The target is the ascorbate-specific PTS system EIIA component from Brachyspira, possibly a single domain of it: MLKELLKDNIQIIDSVSDWQEALSIGAYCLLKKGFIKEEYIKAIINDVYKYGPYIVLTDGVAMPHSRPENGVIKKSMSLLKVRNAVDFYKTEKKVYLFFTLAAEDSNSHQDAVLELADFLCDNEKLNKLITEDLNEKEILNLI
The binder is a nanobody, numbered sequentially along its chain, and this starting design is the first reference: QVQLVESGGGLVQPGRSLRLSCAASGYKRTIALMAWYRQAPGKQRELVASINLNGDTNYADSVKGRFTISRDNGKNTVYLQMNSLKPEDTAVYYCNVDGPLYWGQGTQVTVSS
All structures and verdicts here are computed: a structure prediction model scores each interface, and no assay has measured any of them.

Should I expect Y102L to leave binding to the target intact, or change it? Change it, and much for the worse, according to the prediction. Y102 sits in CDR3, where it hydrogen-bonds to the target's S106. The model finds no settled position for L102. Leucine has no hydroxyl and cannot form a side-chain hydrogen bond, which probably explains at least part of the loss. The reference keeps Y102.

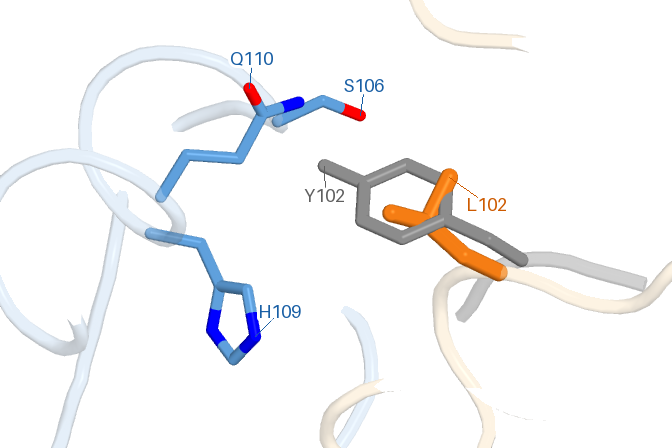
Close-up of Y102L, with the old side chain in gray, the new one in orange and the target's S106, H109 and Q110 in blue. Here and below, any dashes link polar atoms that lie close in one sampled model; only those that persist from model to model count as bonds in the text.

May I ask you to tell me whether the variant carrying both Y27Q and N58Q binds the target less or more avidly than the reference? About equally avidly, by prediction. In CDR1, Y27 lies against the target's Q110; Q27 stays there and adds a hydrogen bond to it. In CDR2, N58 only grazes P53, T91 and K93, whereas Q58 hydrogen-bonds to T91 and rests on K93. R29 also gains a salt bridge with the target's D111. These extra polar contacts bring no predicted gain, and the contacts alone don't say why. The reference is unchanged.

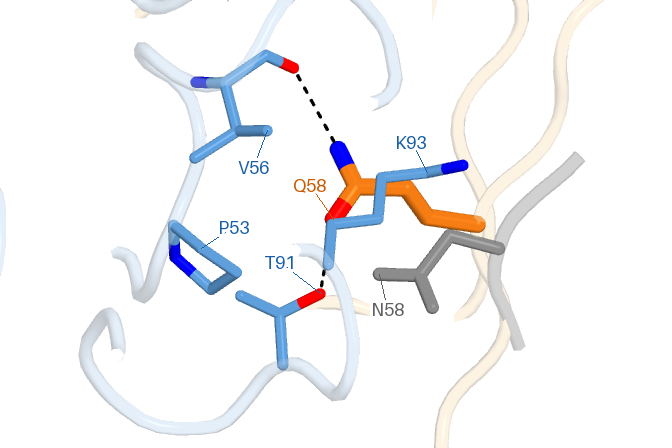
Close-up of N58Q, showing the target's P53, V56, T91 and K93.

Tag the L101S variant with one of: better, worse, tie. Worse, by prediction. L101 is in CDR3, its side chain against the target's R67 and H109. S101 has no reliably modelled position, so those contacts can't be counted on. Serine is small and polar, and probably cannot replace leucine's nonpolar bulk. L101 stays in the reference.

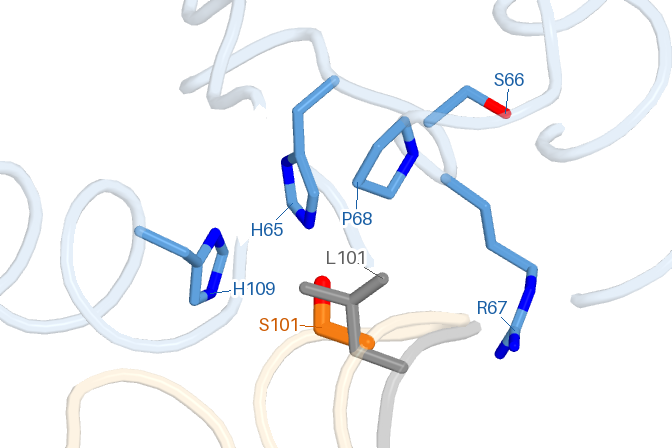
Close-up of L101S, showing the target's H65, S66, R67, P68 and H109.

How is the thermodynamic favourability of binding affected by N54G? It is predicted to be about unaffected. N54 belongs to CDR2, and in this reference it has no lasting contact with the target; neither does G54. Removing a side chain that does little at the interface would be expected to cost little. The reference stays as it is, with N54.

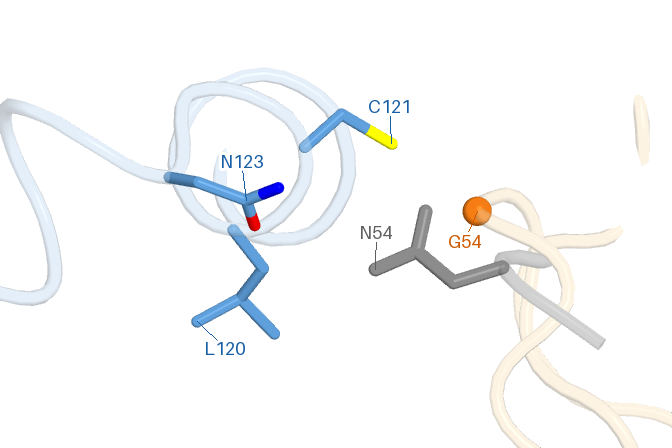
Close-up of N54G, showing the target's L120, C121 and N123.

How does N52T look for binding? Unremarkable, with predicted binding about unchanged. N52, in CDR2, uses its side chain to hydrogen-bond to the backbone of the target's L57. T52 keeps that bond and also touches the L57 side of the pocket, while D56 now rests on T58. Threonine is similar in size and still polar, so a near-equal result is plausible. N52 remains in the reference.

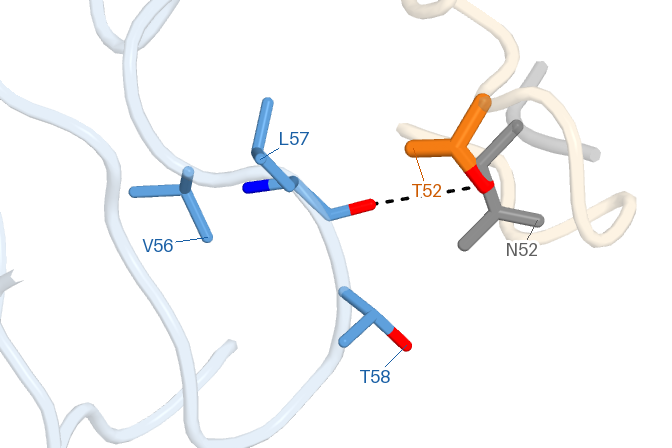
Close-up of N52T, showing the target's V56, L57 and T58.

Should I expect N52Y and L101R together to leave binding to the target intact, or change it? Change it, for the worse, the model predicts. The reference's N52 bonds to the backbone of L57, and its L101 covers the target's R67 and H109. Neither Y52 nor R101 is placed with confidence. An arginine at 101 would bring positive charge towards the target's R67, a likely source of repulsion, but the trial cannot divide the blame between the two mutations. Both are dropped.

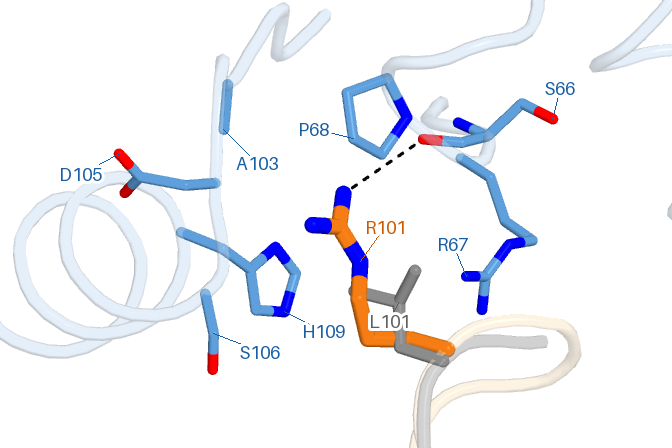
Close-up of L101R, showing the target's S66, R67, P68, A103, D105, S106 and H109.

May I ask you to tell me whether the L101A variant binds the target less or more avidly than the reference? Far less avidly, by prediction. This is the same CDR3 position, where leucine meets the target's R67 and H109. A101 is nonpolar too, yet the model cannot place it reliably. That suggests being nonpolar is not enough here, and that size matters as well. L101 is retained.

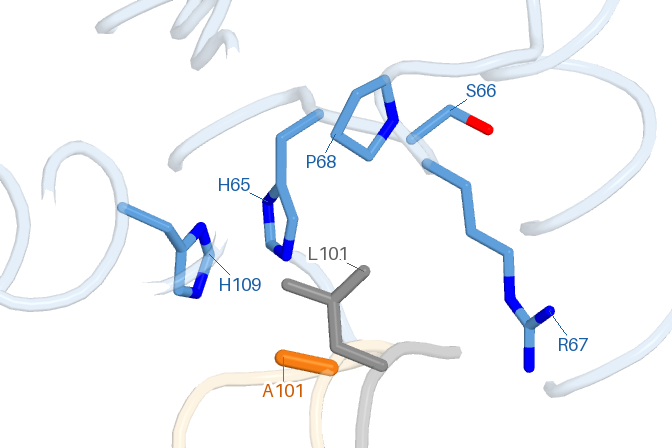
Close-up of L101A, showing the target's H65, S66, R67, P68 and H109.

Tag the D98R variant with one of: better, worse, tie. Worse, and by a large predicted margin. D98, near the start of CDR3, hydrogen-bonds to the target's H109 and lies against it. R98 has no dependable position. The mutation swaps a negative side chain for a longer, positive one, which probably cannot take over aspartate's role beside the histidine. The reference holds on to D98.

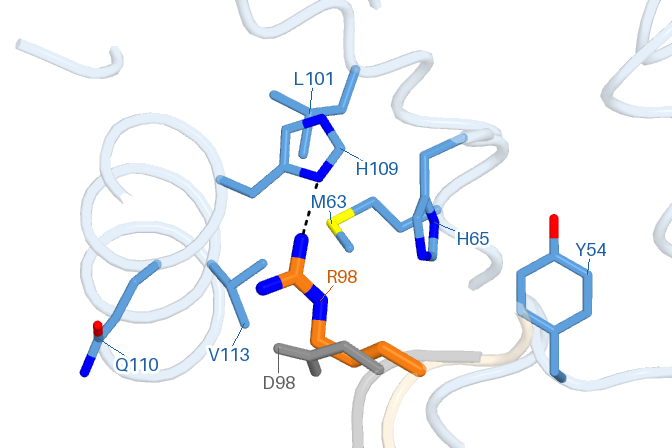
Close-up of D98R, showing the target's Y54, M63, H65, L101, H109, Q110 and V113.

How is the thermodynamic favourability of binding affected by G26P? It goes down, by prediction. G26 opens CDR1 and comes only marginally near the target's Q110, while P26 is not confidently placed. So little contact is at stake that the interface doesn't explain the drop. One possibility is that proline, much more rigid than glycine, disturbs the loop itself. G26 stays.

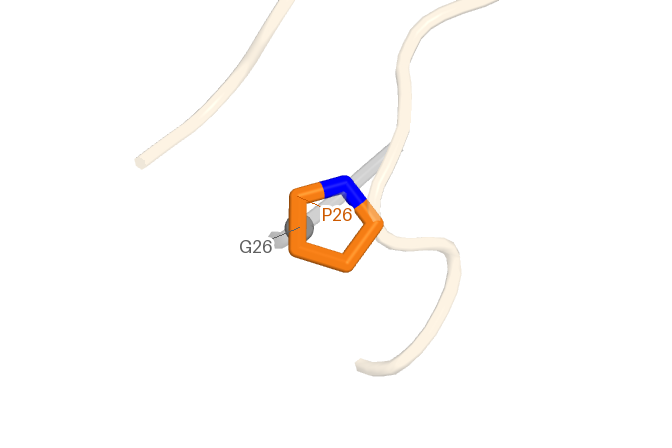
Close-up of G26P, with no target residue close enough to be drawn.

How does L101D look for binding? Poor; predicted binding deteriorates. Once more leucine's contacts with the target's R67 and H109 are at stake, and D101 has no trustworthy position. An acid might have been hoped to pair with R67, but no such contact is seen. A small, charged side chain probably makes a poor substitute for nonpolar bulk. The reference keeps L101.

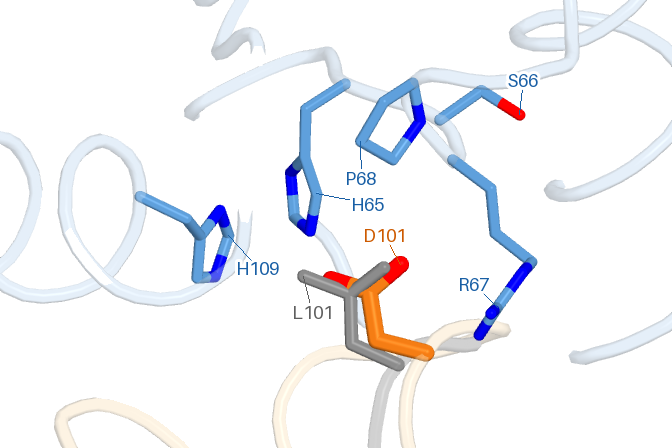
Close-up of L101D, showing the target's H65, S66, R67, P68 and H109.

Should I expect K28I and R29K together to leave binding to the target intact, or change it? Change it, much for the worse, by prediction. Both residues are in CDR1. K28 forms a salt bridge with the target's D111, and R29 rests on L114. Neither I28 nor K29 is confidently positioned. Isoleucine carries no charge, so it cannot pair with D111, a likely contributor; still, the two mutations are not separated here. Neither is carried forward.

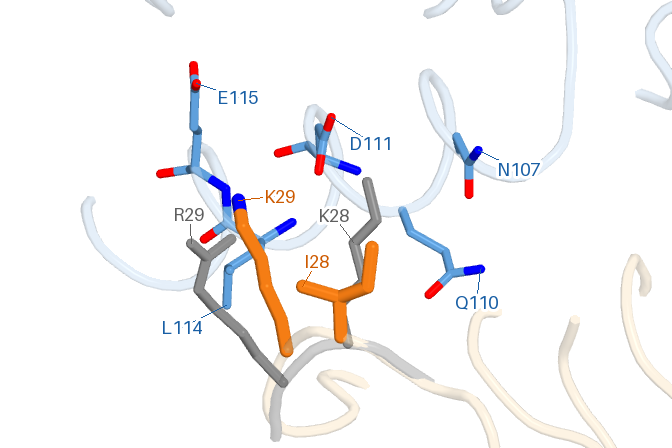
Close-up of R29K and K28I, the variant laid onto the earlier design's pose, showing the target's N107, Q110, D111, L114 and E115.

May I ask you to tell me whether the N52F variant binds the target less or more avidly than the reference? Far more avidly, by prediction. N52 offers one hydrogen bond to the backbone of L57. F52 instead lies against the target's L57, T58, A117 and L120. Elsewhere, R29 gains a salt bridge with D111, L33 touches L57 and L47 touches P53. A large aromatic side chain probably suits this mostly nonpolar patch better than a small polar one. F52 enters the reference.

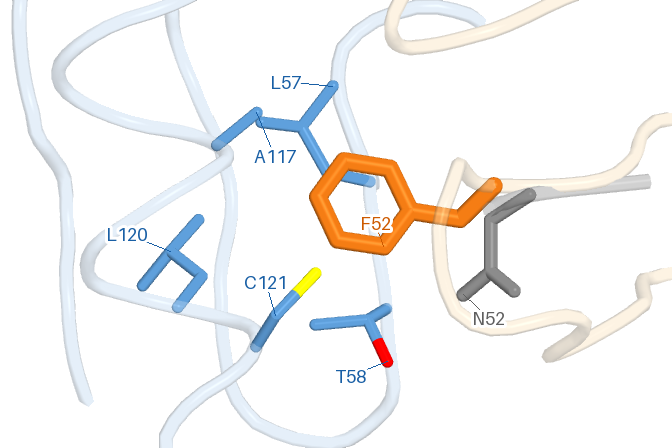
Close-up of N52F, showing the target's L57, T58, A117, L120 and C121.

Tag the variant carrying G99A and L101H with one of: better, worse, tie. Tie, or close to it, by prediction. In CDR3, G99 grazes the target's Y54 and H65, while A99 sits on Y51 and Y54. H101 still covers R67 and H109 but loses the backbone hydrogen bond to R67. D98 gains contact with H65, including a hydrogen bond; K28's backbone bond to Q110, R29's salt bridge with D111 and L33's contact with L57 disappear. Gains and losses may roughly cancel. The reference keeps G99 and L101.

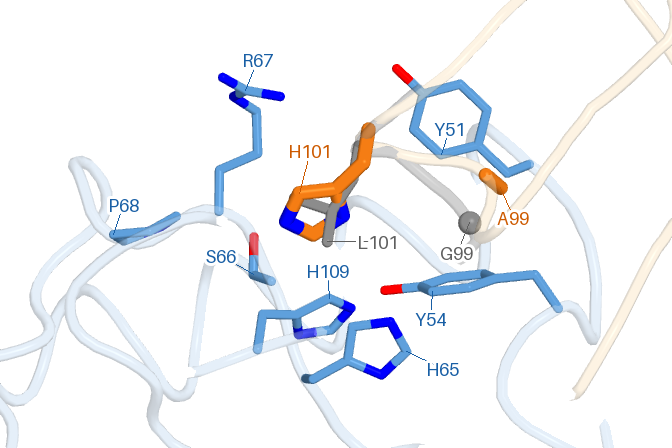
Close-up of L101H and G99A, showing the target's Y51, Y54, H65, S66, R67, P68 and H109.

How is the thermodynamic favourability of binding affected by P100L? It goes up, by prediction. P100, in CDR3, touches the target's D47, Y51, Y54 and R67, and its backbone bonds to R67. L100 keeps all of this except the side-chain contact with R67. Framework residues draw closer: Q44 meets K50, R45 meets Y51, and L47 pairs backbone to backbone with Y51. Hydrogen bonds from K28 to Q110, Y37 to Y51 and D98 to H65 are lost. Leucine's more flexible nonpolar side chain may fit better, though the contacts do not settle it. L100 joins F52 in the reference.

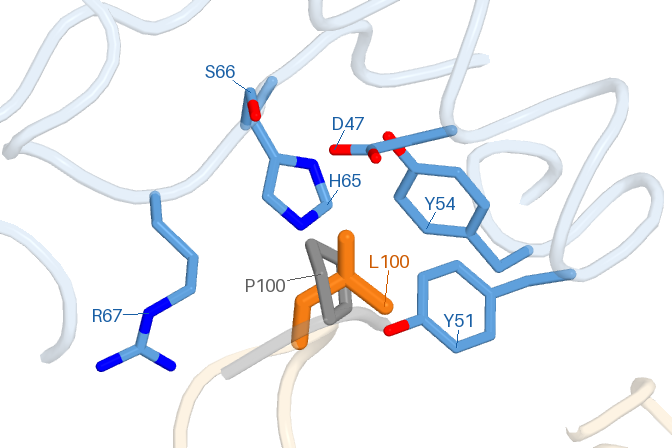
Close-up of P100L, showing the target's D47, Y51, Y54, H65, S66 and R67.

How does L100G look for binding? Poor; predicted binding deteriorates greatly. L100's contacts with the target's D47, Y51 and Y54 vanish, as does its backbone bond to R67. G100 merely skims Y54, H65 and H109, and the whole binder shifts: A32 now meets V113 and L114, while R29 leaves L114 and Y37 swaps its contact with Y51 for a bond to the backbone of Y54. Glycine has no side chain to fill the space, which probably loosens the anchoring. L100 stays.

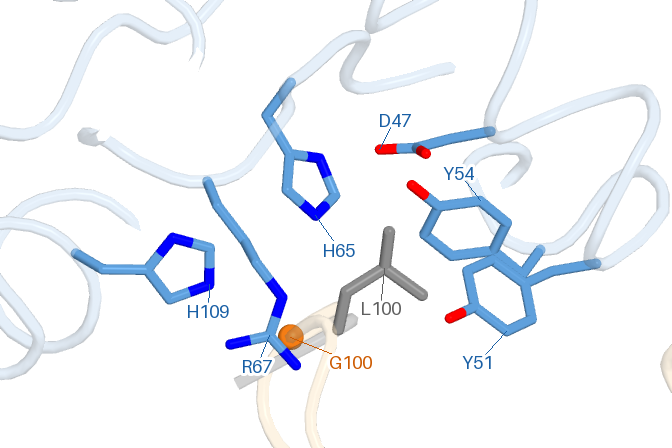
Close-up of L100G, showing the target's D47, Y51, Y54, H65, R67 and H109.

Should I expect R29K and L101F together to leave binding to the target intact, or change it? Change it, for the better, the model predicts. K29 still rests on the target's L114 but gives up the salt bridge with D111. F101 exchanges R67 for a wider set of target neighbours: H65, P68, L101, A103, S106 and H109. D98 now bonds to H109 through its side chain rather than its backbone, and L53 reaches A117. The broad aromatic surface at 101 is a plausible source of the gain, but the pair was tried only together. Both mutations enter the reference.

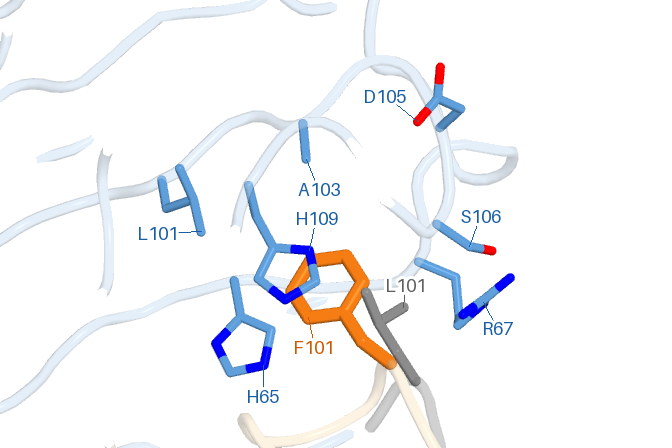
Close-up of L101F, showing the target's H65, R67, L101, A103, D105, S106 and H109.

May I ask you to tell me whether the L100F variant binds the target less or more avidly than the reference? Less avidly, by prediction. L100 lies on the target's D47, Y51 and Y54, with backbone bonds to H65 and R67. F100 abandons all of these for S106 and H109. K29 gains a salt bridge with D111, but D98 loses its side-chain bond to H109 and L53 its contact with A117. Phenylalanine is probably too bulky for leucine's place here. The reference keeps L100.

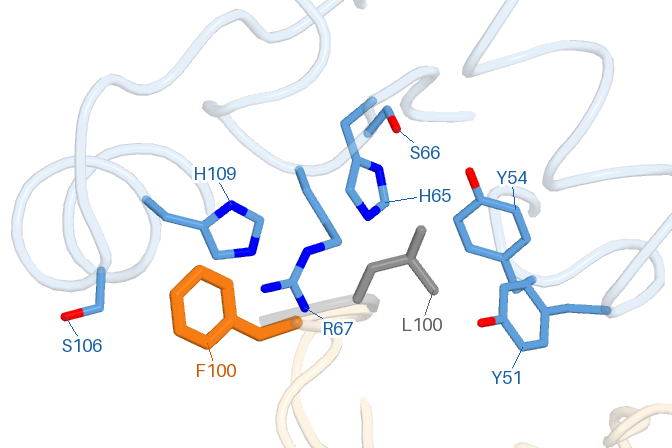
Close-up of L100F, showing the target's Y51, Y54, H65, S66, R67, S106 and H109.

The overall best is therefore the reference carrying R29K, N52F, P100L and L101F, predicted to bind far better than the starting design: QVQLVESGGGLVQPGRSLRLSCAASGYKKTIALMAWYRQAPGKQRELVASIFLNGDTNYADSVKGRFTISRDNGKNTVYLQMNSLKPEDTAVYYCNVDGLFYWGQGTQVTVSS

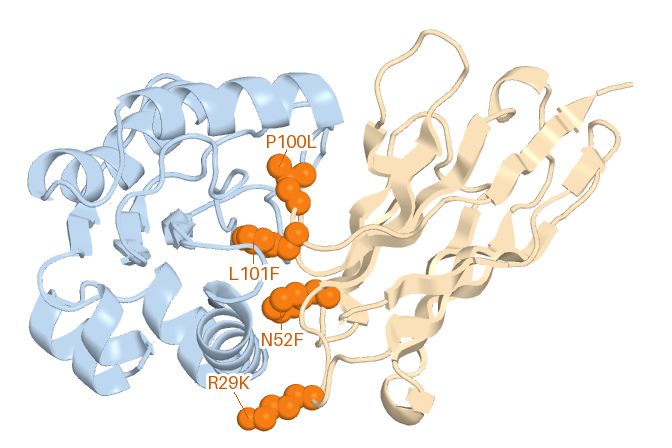
The whole final complex, target in pale blue and binder in pale orange, with the side chains that differ from the start as orange spheres.

What does this target want from a binder? The predictions favor a large aromatic side chain at 52, against L57, T58, A117 and L120; asparagine and threonine are tolerated but gain less. At 100 they favor leucine, which beats proline, while glycine leaves a gap and phenylalanine moves away. At 101 they favor bulk: leucine serves well, and phenylalanine appears in an improved pair. Serine, alanine and aspartate all fail there, arginine fails alongside N52Y, and histidine holds level alongside G99A.

Polar anchors matter too. D98 beside H109 and Y102 beside S106 are best kept, since the one replacement tried at each is predicted to be costly. In CDR1, K29 is acceptable in the final design, so losing K28's positive charge is the likelier fault in the failed K28I and R29K pair, though this is unproven. Proline at 26 is best avoided. Position 54 tolerated glycine in the starting design, but N54 bonds to T58 in the final one, so that freedom may not last.